Side-chain preferences of a minibinder against a zeta toxin family protein

The surface that the binder covers on its target, a zeta toxin family protein, combines hydrophobic helix faces, the edge of a β-sheet and several loops rich in charged residues. The binder is a 66-residue miniprotein with a short strand and three helices. All structures and binding outcomes described here are predictions drawn from modelled interfaces, and none is a measurement.

Target sequence: SSEIIGKLNPSQQMTKIFHDELVSILGGKVKEIKLDKKPTVIMMCGLQGSGKTTTAAKLAFYLRKKKMAASPLLVAADIYRPAAIDQLVSLAKNVQMDYFQMGVNTPAEDIVKAALEQARDNKNDLIIIDTAGRLSIDEKLMQELWNIKQIASPEEILFVADALSGQDIINVASAFHDKLKLSGSIITKLDSDARGGAALSIRFILNLPIKFIGTGEKISNI

Starting binder sequence: MSDDDFIYISESLDPLLEWMQNPPKDITKEEIRELIQAAKEQIPKADENGAKLARLFIRFAERRLQ

Here is the predicted structure of the unmutated complex.
Amino acid sequence: SSEIIGKLNPSQQMTKIFHDELVSILGGKVKEIKLDKKPTVIMMCGLQGSGKTTTAAKLAFYLRKKKMAASPLLVAADIYRPAAIDQLVSLAKNVQMDYFQMGVNTPAEDIVKAALEQARDNKNDLIIIDTAGRLSIDEKLMQELWNIKQIASPEEILFVADALSGQDIINVASAFHDKLKLSGSIITKLDSDARGGAALSIRFILNLPIKFIGTGEKISNI
Amino acid sequence: MSDDDFIYISESLDPLLEWMQNPPKDITKEEIRELIQAAKEQIPKADENGAKLARLFIRFAERRLQ
């Protein structure tokens, strides 16, 4: 207990409590994500420009570096954006990681089915599916994502949101959540210049955990 | 490819995220400086993820001093 009683106003009391909590948070070890199921399937979704494709590759690289996955497979299922397929493949090659793609002329559902078969044959222990991203949501996109969810039975369905997004991102995240039952989110481009604004509110308004934060300036399209 | 800008978040970090989203309205600049100093003192003691979190918090807190 503090021996300085009555000298702190309510704001000072809250700041001291947070000070002690901050020290505890930063001094403790952060509990890592658990990937118990083999293979673990992670489905990535979000709007075009959110950094979803880069984030998928970075997540796979992170989990392999942490030795939480030995053999990740990156699946290029955004058949509407050939540049996204090319980017995912290039990123995978740079870090010598397995990838799967069938171009833009095969339905995303069939790509996912084939990727799951290849992962079984190759004994990949982690599968990350980079799904279609649009500039805005529509019913056809949501049905395609629902179909992929039914096929892949993912352990995680993660919504990727750019920290620079305005309040509309909450409505977008809500639409994805209503259809897919998201398990969490990843907030990209979060640094001191980003206000953290609407994207951080996904945690508190939709009650969806933020699983990862990306703080680099260049998670955008290349 | 670098993973140095990628931070895992657990629910135990909710107080930090809440502060970043909605810091106390009555907080003084001196109180912010104290929080910044506390975070700086944790960096050499923290693991890689904790140090990244401390640096992120410091950047947010410094913005409020401007």

In the starting model, the backbone of binder residues Ile7 and Ile9 pairs with that of target residues Ile213 and Lys211, extending the sheet. The binder's helices cover target residues Phe18, Leu22, Leu26, Leu190 and Phe204. Each mutant is made from and compared with the baseline, the best design up to that point.

Q21M, in the binder's first helix, is predicted to be neutral. Gln21 hydrogen-bonds to target Ser201, whereas methionine lies against target Leu200 and Phe204. The added hydrophobic contact appears to offset the lost bond, and the baseline keeps glutamine.

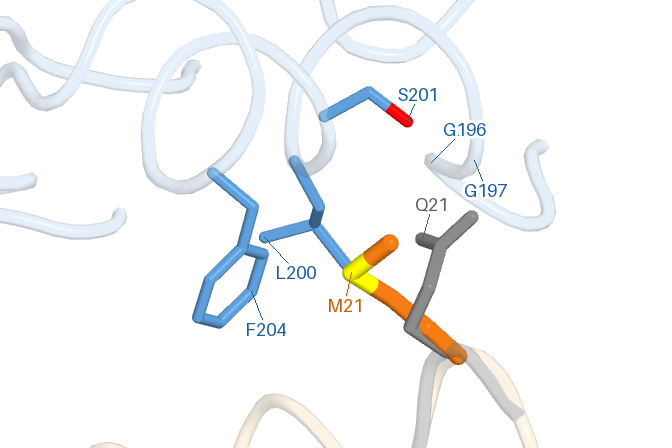
Q21M beside target Leu200, Ser201 and Phe204, with the old side chain in gray, the new one in orange and target residues in blue. The close-ups each come from a single predicted structure, whose polar contacts are dashed; some don't hold up in repeat predictions, and the text doesn't count them.

With E31D+E48N+F60W, the modelled interface deteriorates. In the baseline, Glu31 touches target Thr15, Glu48 grazes target Lys66, and Phe60 rests on target Leu190. The mutant cannot be placed reliably on the target, so its contacts are unknown and no single mutation can be blamed.

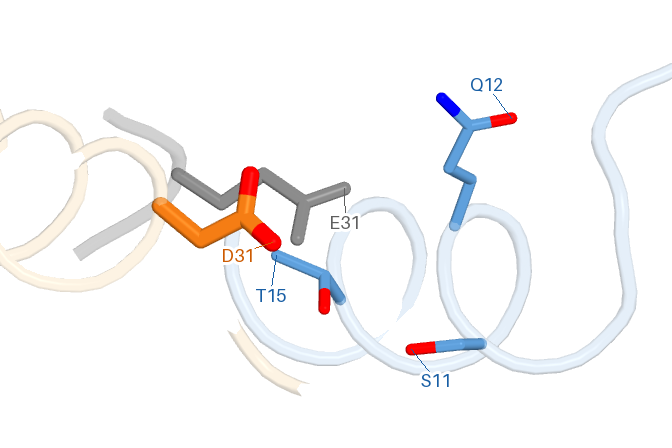
E31D near target Ser11, Gln12 and Thr15.

F6Y, in the binder's strand, leaves the modelled interface about as good as before. Phe6 sits among target Thr55, Leu59, Tyr62 and Phe212. Tyrosine hydrogen-bonds to Thr55 and stays against Phe212, but exchanges Leu59 and Tyr62 for other neighbours. The pocket seems to tolerate a hydroxyl without rewarding it, and phenylalanine stays.

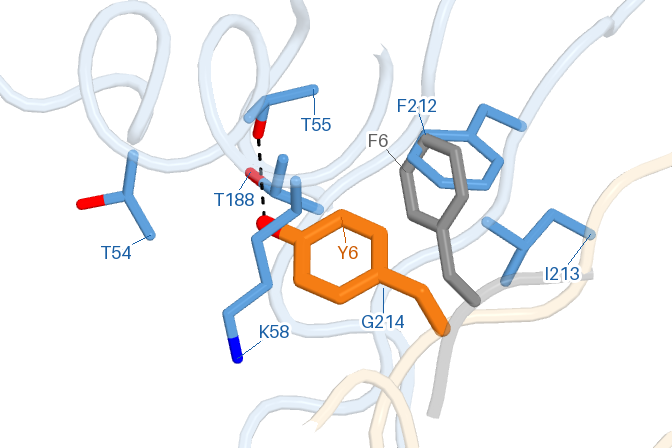
F6Y among target Thr55, Lys58, Phe212, Ile213 and Gly214.

P15Y is predicted to be deleterious. Pro15, early in the first helix, fits against target Glu21 and Ile25, while tyrosine only brushes target Phe18 and Glu21. The larger ring apparently cannot reproduce proline's close fit.

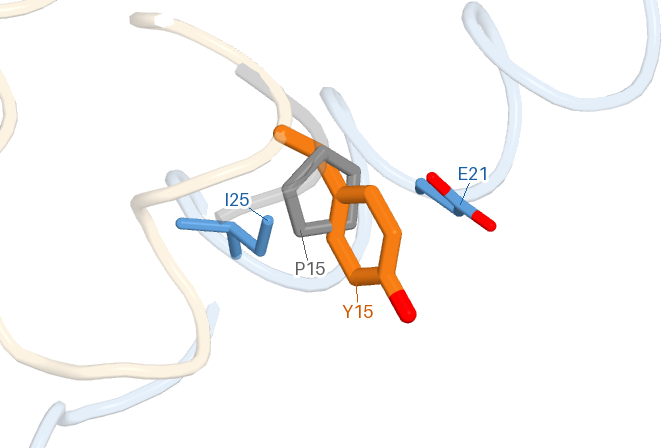
P15Y beside target Glu21 and Ile25.

The modelled interface also deteriorates with F57I. From the third helix, Phe57 reaches target Phe18 and Leu22, but isoleucine makes only marginal contact with Leu22. Hydrophobicity alone seems insufficient here without the reach of the ring.

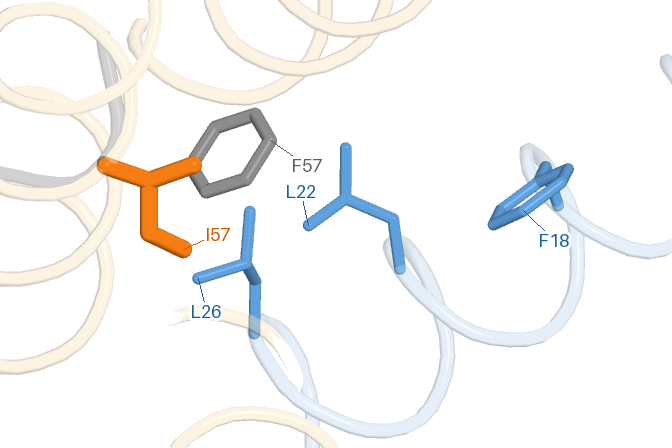
F57I facing target Phe18, Leu22 and Leu26.

R63T, near the binder's C-terminus, is neutral in the prediction and is not retained. Arg63 forms a salt bridge with target Asp193 and a hydrogen bond to the backbone of target Ser192. Threonine gives up both and touches target Ala194 instead. These polar bonds probably contribute little, as is common where water competes for them.

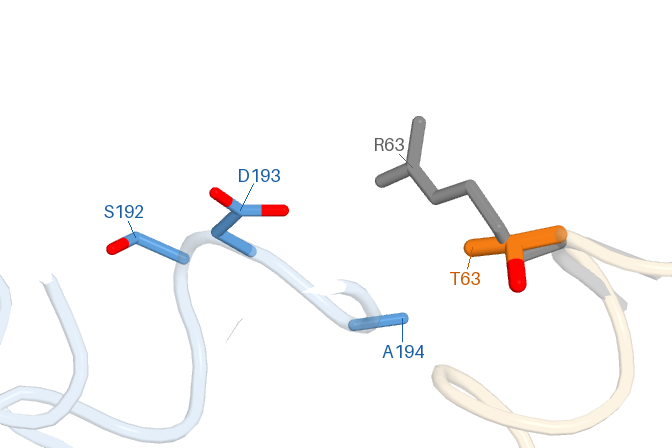
R63T beside target Ser192, Asp193 and Ala194.

F57R is predicted to be strongly deleterious. Arginine replaces the ring that meets target Phe18 and Leu22, and no dependable bound arrangement emerges. A likely cause is the cost of burying a charge against this nonpolar patch.

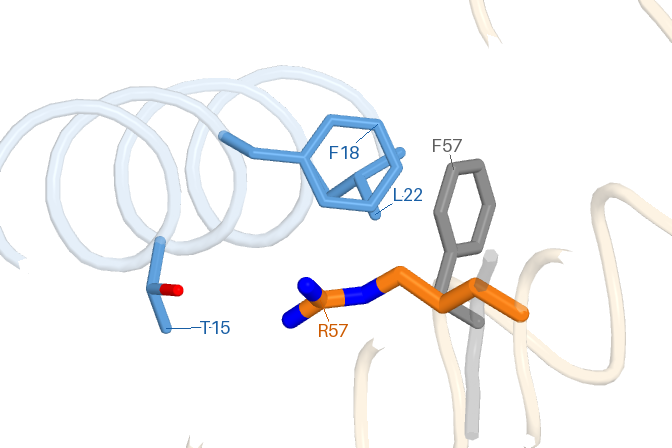
F57R near target Thr15, Phe18 and Leu22.

With S10P, the modelled interface improves. Ser10, in the loop after the binder's strand, only skims target Val30 and Lys31, whereas proline settles against Val30. Proline offers a nonpolar surface and may also stiffen the loop. Elsewhere, binder Arg59 gains a salt bridge with target Glu217. This mutant becomes the baseline.

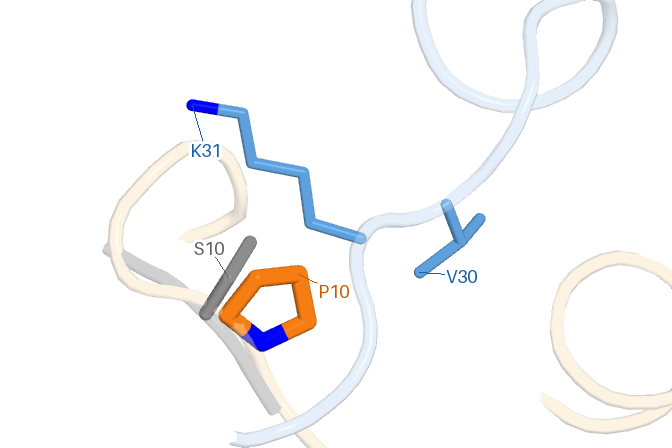
S10P beside target Val30 and Lys31.

F6L+A46L+R59Y is predicted to be deleterious. Leu6 keeps target Lys58, Leu59 and Phe212 but loses Thr55 and Tyr62, while Leu46 firms up a faint contact with target Leu26. Tyr59 replaces arginine's salt bridges to target Asp191 and Glu217 with hydrogen bonds to the target backbone from Asp191 to Asp193. Binder Asp4 also loses its hold on the target loop from Lys218 to Ser220. The effects of the three mutations cannot be separated.

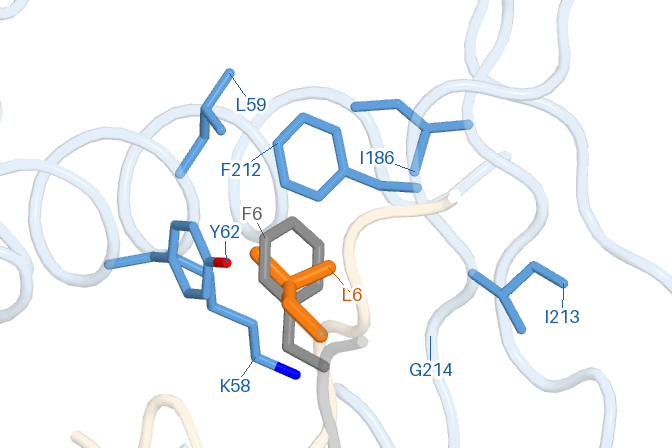
F6L among target Lys58, Leu59, Tyr62 and Phe212.

Under F6I+M20I+L35D, the modelled interface deteriorates sharply. In the baseline, Phe6 fills its pocket, Met20 touches target Leu200, and Leu35 lies against target Thr15, Phe18 and His19. The mutant has no reliable position on the target. A carboxylate beside target Phe18 is a plausible liability, although any of the three mutations may contribute.

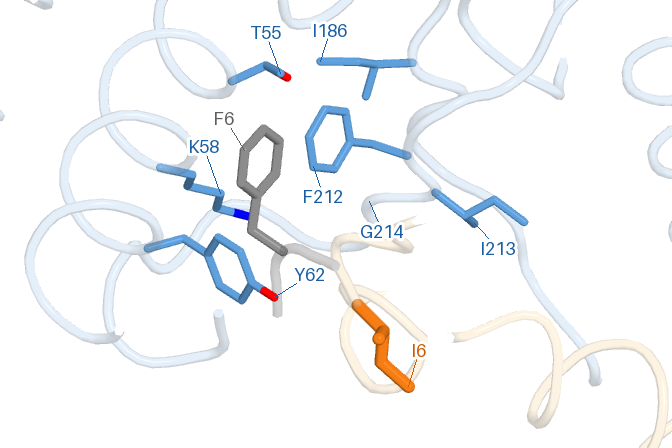
F6I near target Thr55, Lys58, Tyr62 and Phe212.

E18R is predicted to be beneficial. In the first helix, both the glutamate and the arginine lie against target Phe204, so the contacts do not explain the gain. One possibility is that a guanidinium group suits an aromatic face better than a carboxylate does. Arg18 is carried forward.

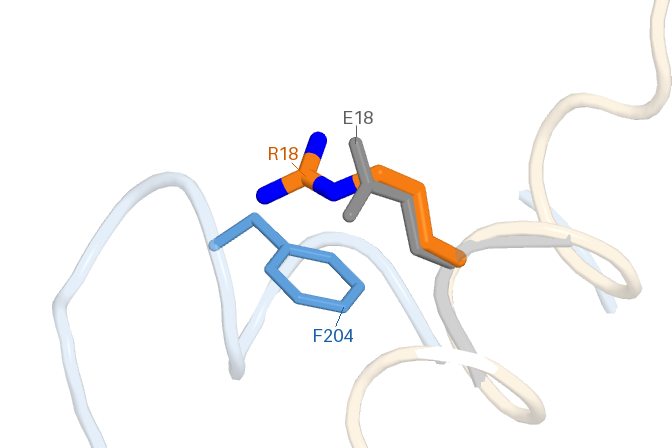
E18R beside target Phe204.

E31Q+G50L+L53A improves the modelled interface. Gln31 keeps glutamate's contact with target Thr15. In the third helix, Leu50 covers target Leu26 and Val30, which glycine scarcely reaches, while Ala53 gives up leucine's contact with Val30. Hydrophobic bulk thus moves by one helical turn, and binder Tyr8 gains contacts with target Val30, Ile33 and Tyr62. The new arrangement may fit better, but the credit belongs to the set, and all three mutations enter the baseline.

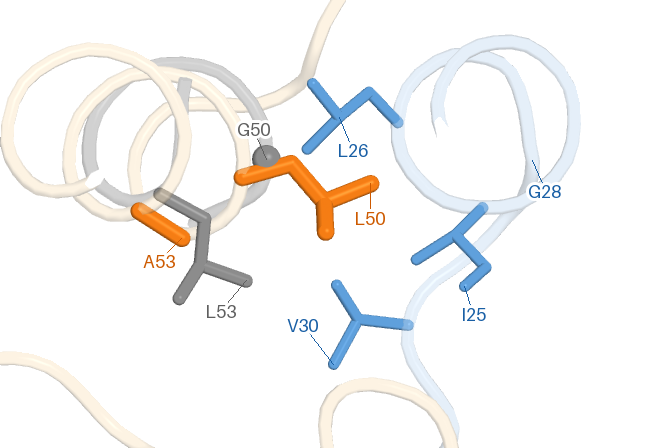
G50L and L53A near target Ile25, Leu26, Gly28 and Val30.

For I9E, the predicted effect is strongly deleterious. Glutamate preserves the backbone hydrogen bond to target Lys211 but loses isoleucine's packing against target Lys211, Phe212 and Ile213. Backbone pairing therefore seems to need the support of a nonpolar side chain here.

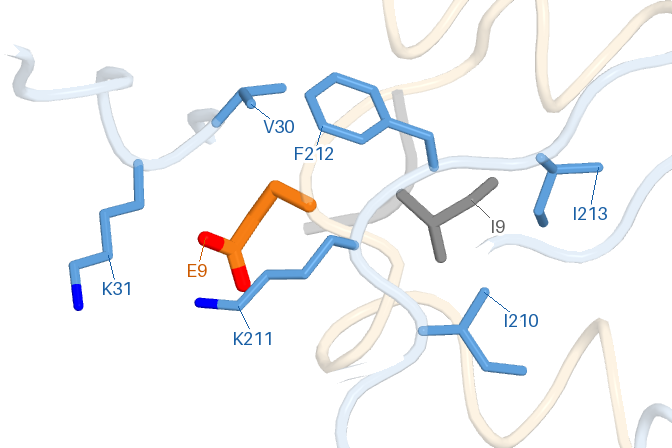
I9E beside target Lys211, Phe212 and Ile213.

D3E+E34F+F57E causes a large deterioration in the modelled interface. In the baseline, Asp3 touches target Phe61 and forms a salt bridge with target Lys65, Glu34 grazes target His19, and Phe57 meets target Phe18 and Leu22. No trustworthy complex is obtained for the mutant. Given the result for F57R, a charge at binder position 57 is the leading suspect, though it is not isolated here.

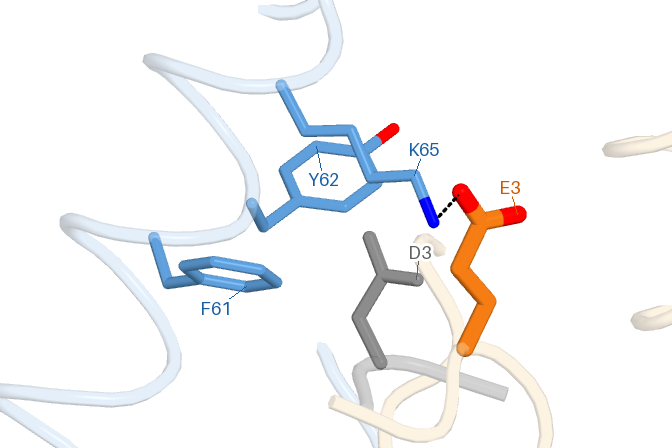
D3E near target Phe61, Tyr62 and Lys65.

F60L is predicted to be highly deleterious. Phe60, in the third helix, spreads over target Leu190, Asp191 and Ser192, whereas leucine retains only a slight touch on Leu190. Covering this loop appears to require a broader, longer side chain than leucine.

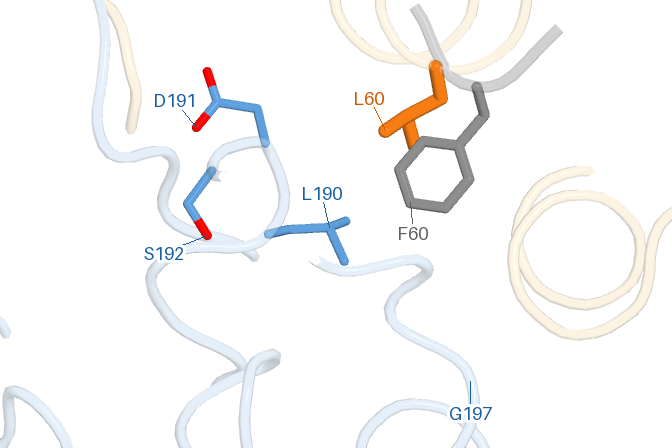
F60L beside target Leu190, Asp191 and Ser192.

The modelled interface deteriorates with R59G. In this baseline, Arg59 only brushes target Ser192, Lys218 and Ile219, and glycine remains marginally in touch with Ser192, so direct contacts explain little. Glycine may destabilise the third helix, and binder Asp4 loses its contacts with the target loop from Lys218 to Ser220.

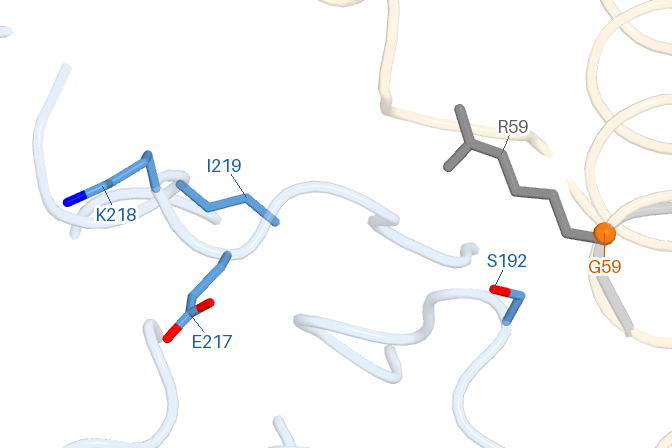
R59G near target Ser192, Glu217, Lys218 and Ile219.

P15N is deleterious in the prediction. Asparagine adds a hydrogen bond to target Glu21 but loses proline's contact with target Ile25, and the neighbouring binder Leu16 parts from target Leu22. As with tyrosine, the loss of proline's compact fit, or of its backbone restraint, is a plausible cause.

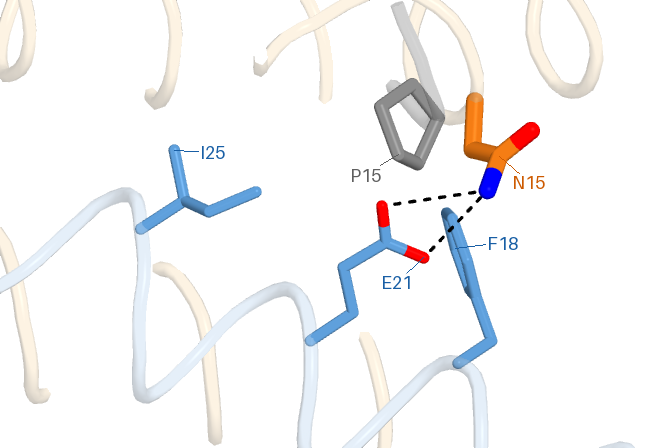
P15N beside target Phe18, Glu21 and Ile25.

F6I on its own is predicted to be deleterious. Isoleucine keeps target Leu59, Tyr62 and Phe212 but loses phenylalanine's contact with target Lys58, and binder Asp4 again releases its loop. Since tyrosine is tolerated, the pocket appears to prefer an aromatic ring. The loss is smaller than with F6I+M20I+L35D, suggesting that the other mutations add to the damage there.

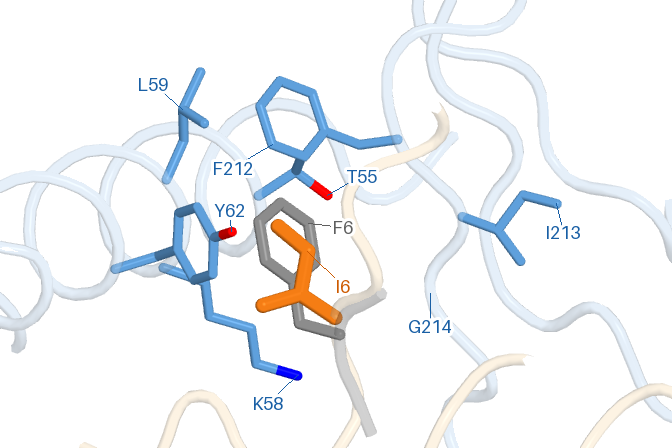
F6I among target Lys58, Leu59, Tyr62 and Phe212.

The best design overall carries S10P+E18R+E31Q+G50L+L53A. Its interface is modelled with confidence, and it is predicted to bind far better than the starting design.

Final binder sequence: MSDDDFIYIPESLDPLLRWMQNPPKDITKEQIRELIQAAKEQIPKADENLAKAARLFIRFAERRLQ

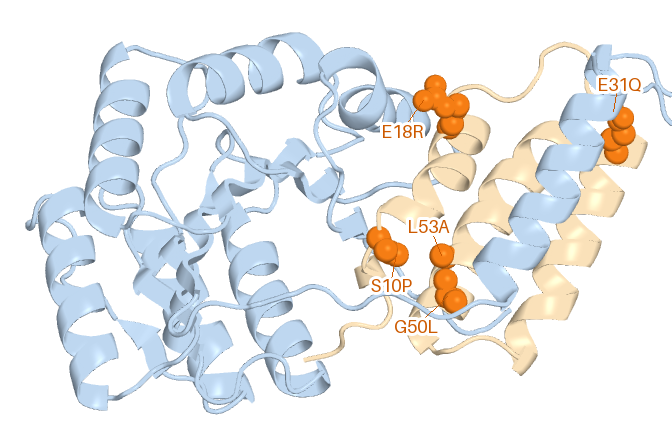
The whole final complex, with the target in pale blue, the binder in pale orange and side chains that differ from the start as orange spheres.

Against this target, the predictions favor a strand paired with the sheet edge and flanked by well-fitted nonpolar side chains. The binder's main anchors are an aromatic ring at position 6 for target Leu59, Tyr62 and Phe212, isoleucine at 9 for the sheet edge, phenylalanine at 57 for target Phe18 and Leu22, and phenylalanine at 60 for the target's Leu190 loop. Around them, the models favor proline at binder positions 10 and 15, arginine over glutamate at 18 beside target Phe204, and the combination of Gln31, Leu50 and Ala53, with the leucine covering target Leu26 and Val30.

Binder positions 21 and 63 tolerate the loss of their polar bonds, while position 59 fares better with arginine than with glycine. The predictions argue against charges at positions 9 and 57, against smaller aliphatic replacements for the rings at 6, 57 and 60, and against trading proline's fit at 15 for bulk or a hydrogen bond.